# Fitting an antibody to a mixed acidic and nonpolar surface

A surface that mixes carboxylates with nonpolar side chains poses an awkward problem: a binder has to cover the greasy parts without stripping water from charges it cannot pair. This antibody Fv faced such a site on the molybdopterin synthase sulfur carrier subunit from Bacteroidota. All structures and binding effects were evaluated by computation, and none was measured.

Target sequence: MGSVEHKFKVLAFGMIAEKLKTSELELEGIPSTEVLKGYLFQQYPEIKDTKFSISVNRKQVKGDSPIPNEAEVALLPPFSGG

Starting Fv: VH: QVQLQESGPGLVKPSETLSLTCTVSGFTSSKLAIHWVRQAPGKGLEWLGVINTDGSTTYNTPFTSRLTISVDTSKNQFSLKLSSVTAADTAVYYCAREIAFALVHWGQGTLVTVSS VL: EIVLTQSPDFQSVTPKEKVTITCRASQSVDLNLHWYQQKPDQSPKLLIKHARYLMDGIPSRFSGSGSGTDFTLTINSLEAEDAATYYCQQSDSTTWTFGQGTKLEIK

Backbone model:
């Protein structure tokens, strides 16, 4: 019942951070990575055509995945081997 | 706990301006998005608009000429003004706090009757 | 404007039965669809956010599904206290809209 929804941190890298104009966001009330993408595309339309992968607590995810409370979510540019 | 409380006069004369205040307490976030929603007696919910912490607003299209939503950040008070009211504006008016596009916390609502 | 059309407008149901309410959007809203319950003389209460994520404190008999244009709220075994009006709401566009509501009564 607390006063704050489920919260977590998003770290953005490379061109994603440039388009967001920040390397870090604190977000609340977003339960999954698919919902997160929808939220980001609506709030930051410039990233809709930007390719990126998502990690949740340093584990890259495919498809829709839960975002735990206090998670660290990273938006990573397309990989280049390293 | 986040709490929202609407206040204002319950009776407004036609052609005058309806003025309401939403007082928000119990929050710890630097960001607030406060929405106004109304419900005419026996009818459904109608979204009026939103104000964000930076003062930016979006109004539902039918209300763009009559509606003003504002904030006094020093008091965490959010105001609604609806000008040129008619009987069609009789409704319960709610303020609600958005978290990630969902209206999570709602005030109790206040009935405003427009009558001569 | 994105129009949300709920079905049915009204339903009289027997306790313990399964109830299904639908919400159809005039264009895709992805997962930006939320469900509210409103009992007489009360404020709306958020039940399900982002199409399928149940809010804390809401009984597990409630569930939501769908994406895009077609969404469903399901009450798996209706309880008497579930008699209320249910609304869907989209947040995909800059102007938000509610469905017209579905009123459930107990037989």
């Amino acid at each position: 019942m607390g006063s704050v929804e489920h919260k977590f941190k998003v770290l953005a890298f490379g061109m994603i951070a440039e388009k967001l104009k920040t390397s870090e966001l604190e977000l609340e009330g977003i339960p999954s990575t698919e919902v997160l993408k929808g939220y980001l595309f609506q709030q930051y339309p410039e990233i809709k055509d930007t390719k990126f992968s998502i990690s949740v607590n340093r584990k890259q995810v495919k498809g829709d995945s839960p975002i735990p409370n206090e998670a660290e979510v990273a938006l990573l540019p397309p990989f280049s081997g390293g | 706990q986040v709490q929202l409380q609407e206040s204002g006069p319950g009776l407004v004369k036609p052609s005058e301006t309806l003025s309401l205040t939403c007082t928000v307490s119990g929050f710890t976030s630097s960001k607030l998005a406060i929405h106004w929603v109304r419900q005419a007696p026996g009818k459904g919910l109608e979204w009026l608009g939103v104000i964000n912490t930076d003062g930016s607003t979006t109004y539902n299209t039918p209300f763009t000429s009559r509606l003003t939503i504002s904030v006094d950040t020093s008091k965490n008070q959010f105001s609604l003004k609806l000008s040129s009211v008619t009987a069609a504006d009789t409704a319960v008016y709610y303020c609600a706090r958005e978290i990630a596009f969902a209206l999570v916390h709602w005030g109790q609502g206040t009935l405003v009757t427009v009558s001569s | 404007e994105i129009v949300l059309t709920q079905s049915p407008d009204f339903q009289s149901v027997t306790p313990k039965e399964k109830v299904t309410i639908t919400c159809r959007a005039s264009q895709s809203v992805d997962l930006n669809l939320h469900w509210y319950q409103q009992k007489p003389d009360q404020s709306p209460k958020l039940l399900i956010k982002h199409a399928r994520y149940l809010m804390d404190g809401i009984p597990s008999r409630f569930s939501g599904s769908g994406s895009g244009t077609d969404f469903t709220l399901t009450i798996n075994s209706l309880e008497a206290e579930d008699a209320a009006t249910y609304y869907c709401q989209q947040s995909d566009s800059t102007t938000w809209t509610f469905g017209q509501g579905t009123k459930l009564e107990i037989k």

Numbering is sequential along each chain, with no antibody scheme applied. Binder residues carry VH or VL, and the rest are the target's. Each step modified the best design so far, the incumbent, and was compared with it.

## Step 1: VH I99->H and VL D92->S

VH I99, in CDR-H3, lay against E5 and E28, while VL D92, in CDR-L3, hydrogen-bonded to Q42 through its backbone. With histidine and serine in their places, predicted binding dropped sharply. No reliable pose emerged, and the effects of the two substitutions could not be separated.

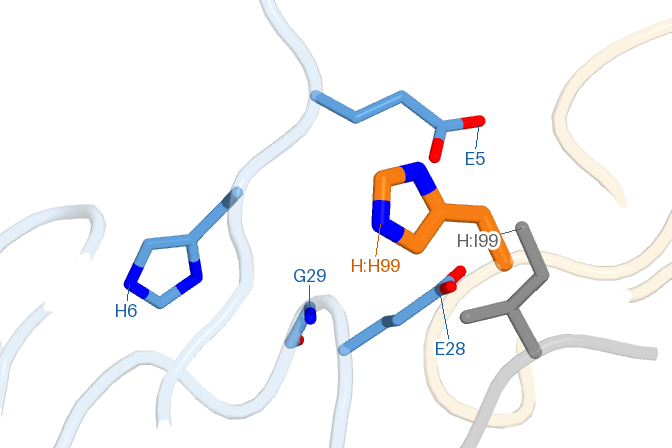
VH I99->H near E5, H6, E28 and G29, with the old side chain gray, the new one orange and target residues blue. Dashes in these pictures mark polar contacts in a single prediction; a bond that most other predictions lack is treated as absent in the text.

## Step 2: VH I99->K

Here lysine alone replaced the isoleucine resting on E5 and E28. What it produced was far weaker predicted binding, with no dependable placement of the Fv. Two glutamates might seem to invite a cation, but the position probably needed compact nonpolar packing more than charge.

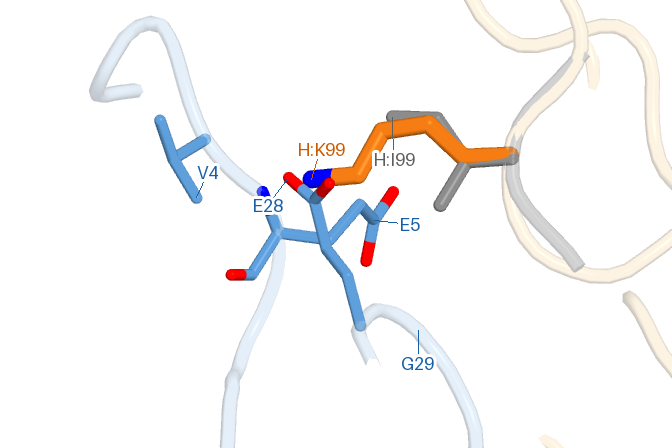
VH I99->K, overlaid on the earlier pose, with V4, E5, E28 and G29.

## Step 3: VH F101->E and VL Y53->Q

Two aromatic residues became polar ones. VH F101, in CDR-H3, had nestled against the helical residues Y39, Q42 and Q43. VL Y53, in CDR-L2, had covered P31 and S32 and hydrogen-bonded to S32 and D64. The variant lost much of its predicted affinity, and its pose was uncertain. Lost ring packing was a plausible cause, as was another carboxylate facing an acidic site.

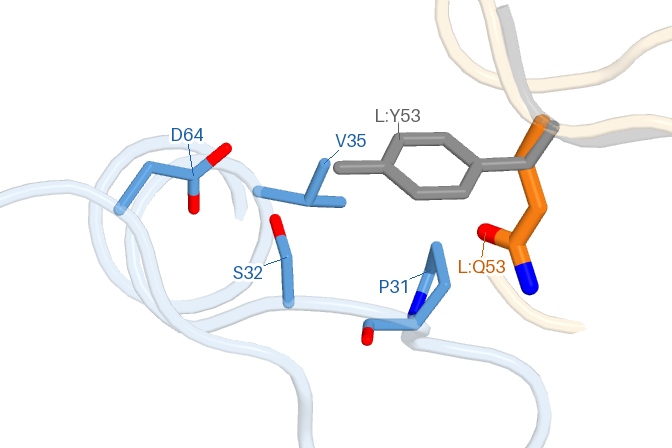
VL Y53->Q, overlaid on the earlier pose, with P31, S32, V35 and D64.

## Step 4: VL R52->K

Lysine replaced a CDR-L2 arginine that formed salt bridges with E34 and D64. The prediction: essentially no change in binding, so arginine stayed. The lysine only grazed D64, suggesting that positive charge nearby mattered more than exact salt-bridge geometry.

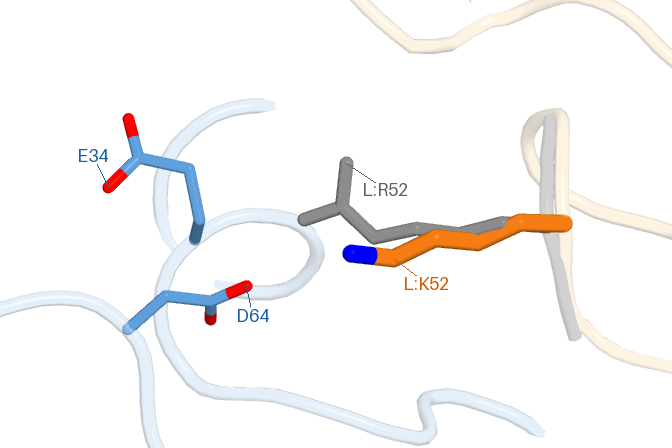
VL R52->K beside E34 and D64.

## Step 5: VH T28->S

This substitution removed a methyl group from a CDR-H1 residue with no persistent target contact. Computed binding stayed about level, and threonine was retained. Serine found no lasting partner either, so the methyl apparently contributed little.

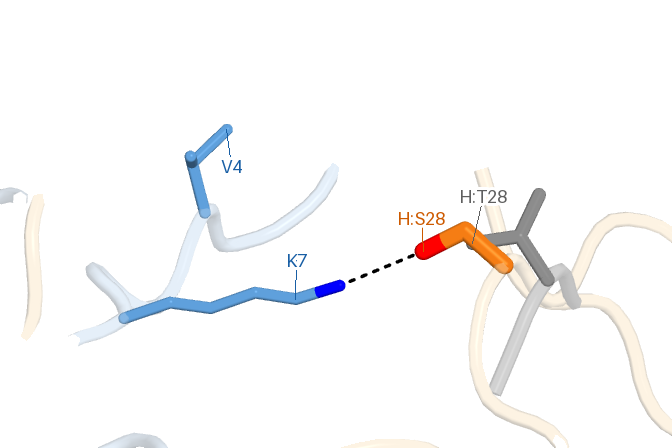
VH T28->S with V4 and K7.

## Step 6: VH I99->L and VL K49->D

The isoleucine against E5 and E28 became its isomer, and a framework charge was reversed. VL K49 had formed a salt bridge with E5 and a hydrogen bond to the G29 backbone. The pair produced much weaker modelled binding and no trustworthy pose. Aspartate would be expected to repel E5 and could not donate that hydrogen bond, although leucine's different branching may also have hurt.

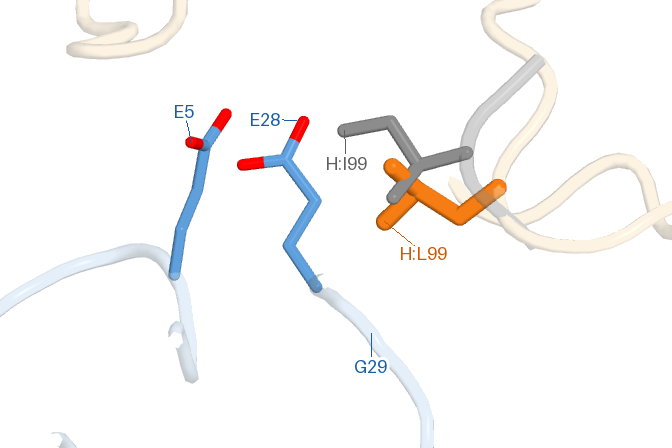
VH I99->L beside E5, E28 and G29.

## Step 7: VL D92->R

Another charge reversal, still on the starting design, fell on the CDR-L3 residue whose backbone bonded to Q42. This variant gained predicted affinity and became the incumbent. Arginine kept the backbone bond, and VL N32 in CDR-L1 acquired its own hydrogen bond to Q42. With no new salt bridge, the benefit was probably indirect, from a small loop adjustment or a better overall charge match.

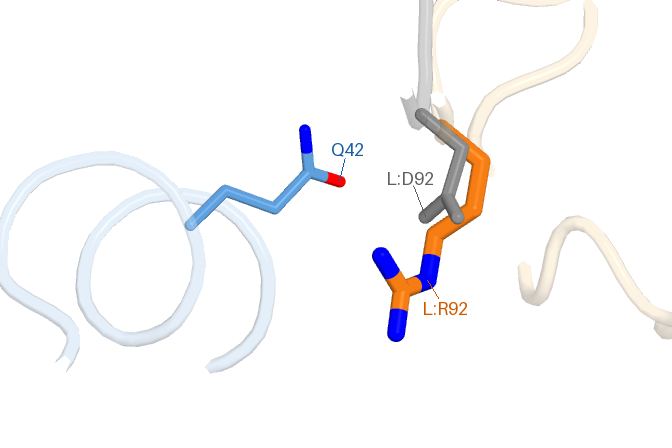
VL D92->R beside Q42.

## Step 8: VH A100->R and VL R92->K

VH A100, in CDR-H3, was tucked against I30 and Y39. It became arginine, while the new VL R92, with its backbone bond to Q42, became lysine. The computed result: a far worse binder. Its pose was too uncertain to read, so this step alone could not apportion the loss.

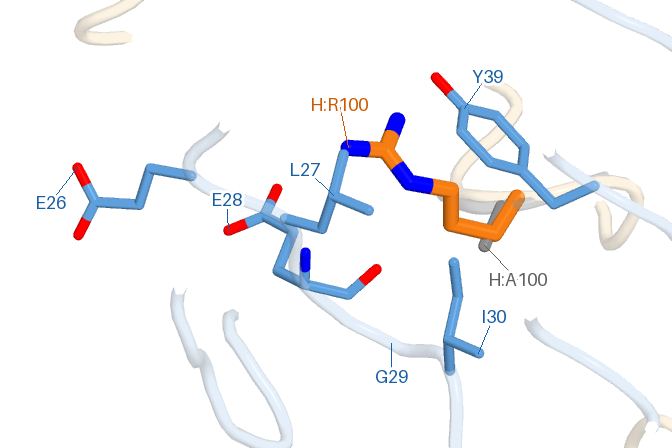
VH A100->R among E26, L27, E28, G29, I30 and Y39.

## Step 9: VH A100->R

The alanine against I30 and Y39 again became arginine, now with VL R92 untouched. Predicted binding dropped steeply, again without a settled pose. This substitution was therefore damaging by itself, most likely because a long, charged side chain could not fit a snug nonpolar spot. The effect of lysine at VL position 92 remained unknown.

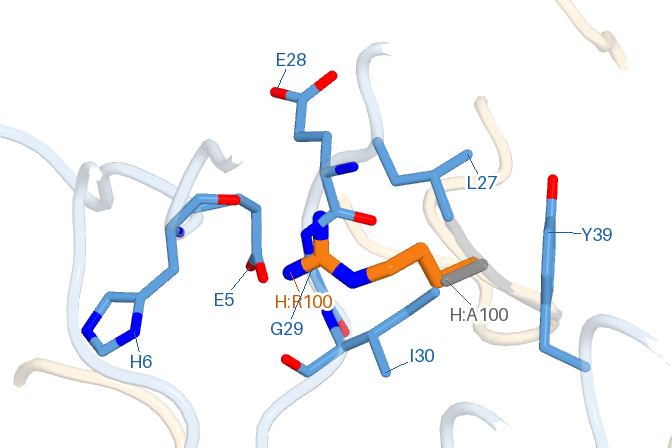
VH A100->R, overlaid on the earlier pose, with target residues including E28, G29, I30 and Y39.

## Step 10: VL Y53->F

In the incumbent, VL Y53 lay over P31, S32 and V35 and hydrogen-bonded to S32 and D64. What removing its hydroxyl produced was tighter predicted binding, and the substitution was carried forward with VL R92. Phenylalanine kept the packing without the hydrogen bonds. Those bonds may never have repaid the cost of taking the hydroxyl out of water.

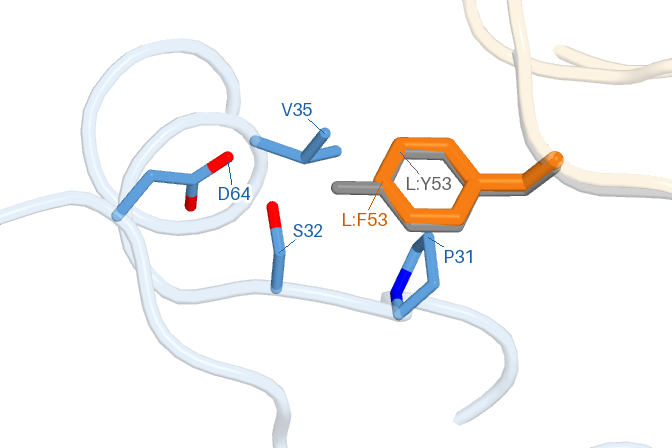
VL Y53->F with P31, S32, V35 and D64.

## Step 11: VL F53->W

The ring on P31, S32 and V35 was next enlarged to an indole. The variant lost predicted affinity, so phenylalanine stayed. Tryptophan still touched P31 and S32 but left V35, and the salt bridge from VL R52 to D64 disappeared. The bulkier ring seemed to sit differently and disturb its neighbour.

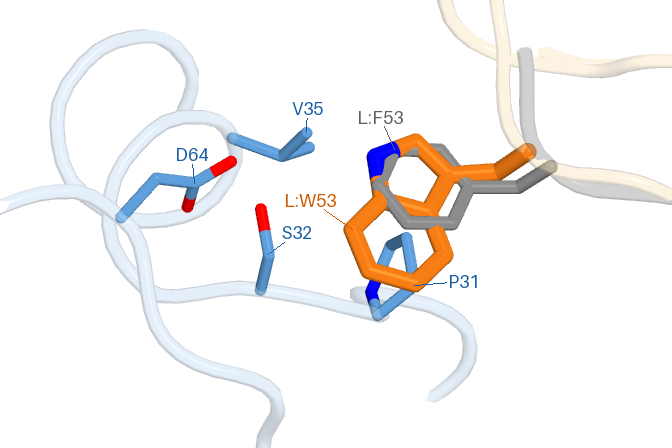
VL F53->W with P31, S32, V35 and D64.

## Step 12: VL M55->Y and VL R92->D

Tyrosine replaced a CDR-L2 methionine that only brushed S3 and E5, while VL R92, bonded through its backbone to Q42, reverted to aspartate. The prediction: a worse binder, which was set aside. VL Y55 hydrogen-bonded to E5 and VL D92 kept the backbone bond, but VL N32 lost its bond to Q42. That mirrored step 7 and pointed to the reversion, though the tyrosine was never tested alone.

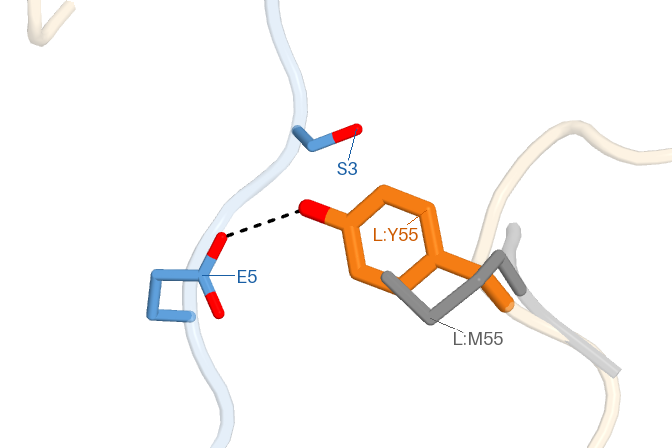
VL M55->Y beside S3 and E5.

## Step 13: VL R52->D

Aspartate replaced the arginine that paired with D64 in the incumbent. Modelled binding fell a long way. The aspartate made no sustained target contact, and VL L31 no longer rested on E34. Since lysine had been tolerated, the likely trouble was negative charge near E34 and D64.

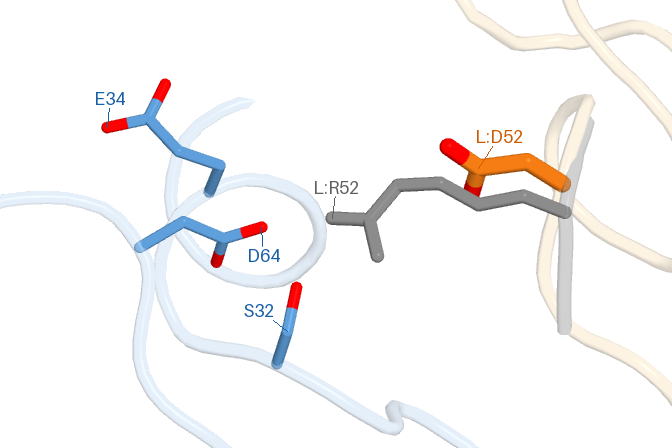
VL R52->D with S32, E34 and D64.

## Step 14: VL R52->E and VL F53->W

The arginine paired with D64 now became glutamate, and the phenylalanine over P31, S32 and V35 became tryptophan. Together they produced weaker predicted binding, and the incumbent stood. VL E52 sat close to the like-charged D64, and tryptophan again missed V35, so both may have contributed. The contacts did not explain why the loss was milder than with aspartate alone.

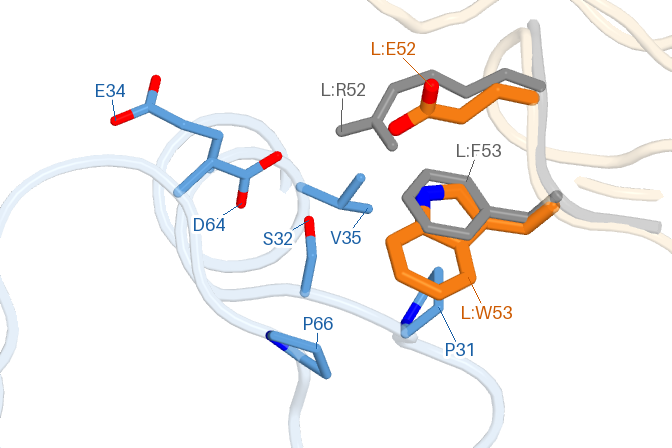
VL R52->E and VL F53->W with P31, S32, E34, V35, D64 and P66.

## Step 15: VH N52->H and VH L103->F

Rings were introduced at VH N52 in CDR-H2 and VH L103 in CDR-H3, neither of which consistently touched the target. The variant gained predicted affinity and became the incumbent. Neither new side chain made a lasting target contact, leaving the gain unexplained. Either or both might have helped shape the binding loops.

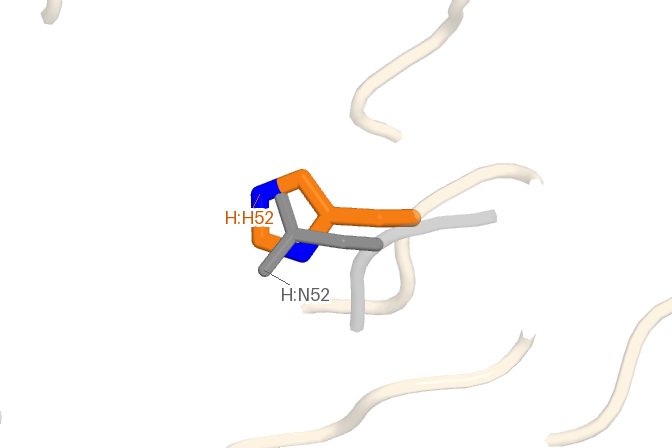
VH N52->H, with no target residue close enough to be drawn.

## The overall best: VH N52->H, VH L103->F, VL Y53->F and VL D92->R

The step 15 design ranked highest. It was predicted to bind far better than the start, through a confidently modelled interface.

Final Fv: VH: QVQLQESGPGLVKPSETLSLTCTVSGFTSSKLAIHWVRQAPGKGLEWLGVIHTDGSTTYNTPFTSRLTISVDTSKNQFSLKLSSVTAADTAVYYCAREIAFAFVHWGQGTLVTVSS VL: EIVLTQSPDFQSVTPKEKVTITCRASQSVDLNLHWYQQKPDQSPKLLIKHARFLMDGIPSRFSGSGSGTDFTLTINSLEAEDAATYYCQQSRSTTWTFGQGTKLEIK

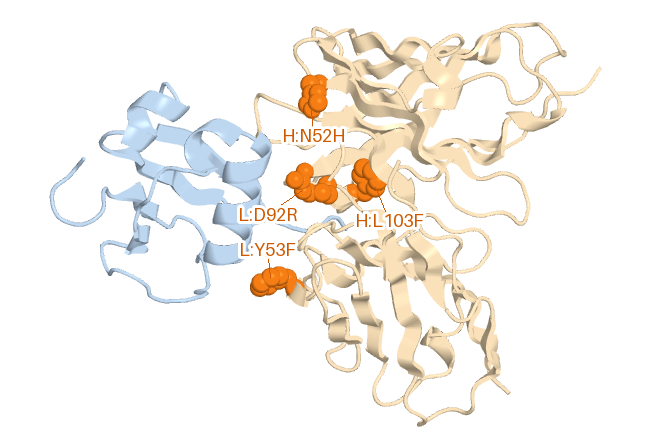
The whole final complex, with the target pale blue, the binder pale orange and side chains that differ from the start as orange spheres.

## What this target wanted from a binder

The predictions favored a nonpolar CDR-H3 core, with branched VH I99 against E5 and E28, small VH A100 against G29, I30 and Y39, and aromatic VH F101 against Y39, Q42 and Q43. Alongside, VH V104 touched E5 and VL H50 touched V35. Over P31, S32 and V35, phenylalanine at VL position 53 outranked both tyrosine and tryptophan.

Around that packing, they favored cations facing the acids: VH R97 at E28, VL K49 at E5, and arginine or lysine at VL position 52 near D64. VH T28 hydrogen-bonded to K7 in the final model, while Q42 bonded to VL N32 and the backbones of VL S91 and VL R92. Arginine outranked aspartate at that last position, even though it ended up near the target's K48.

The clearest things to avoid were aspartate at VL position 52, tryptophan at VL position 53, and long cations at VH positions 99 and 100. Acids replacing VL K49 or VH F101 were also suspect, though tried only alongside other substitutions. Acidic as the site was, the predictions favored positive charge only where it left the close packing intact.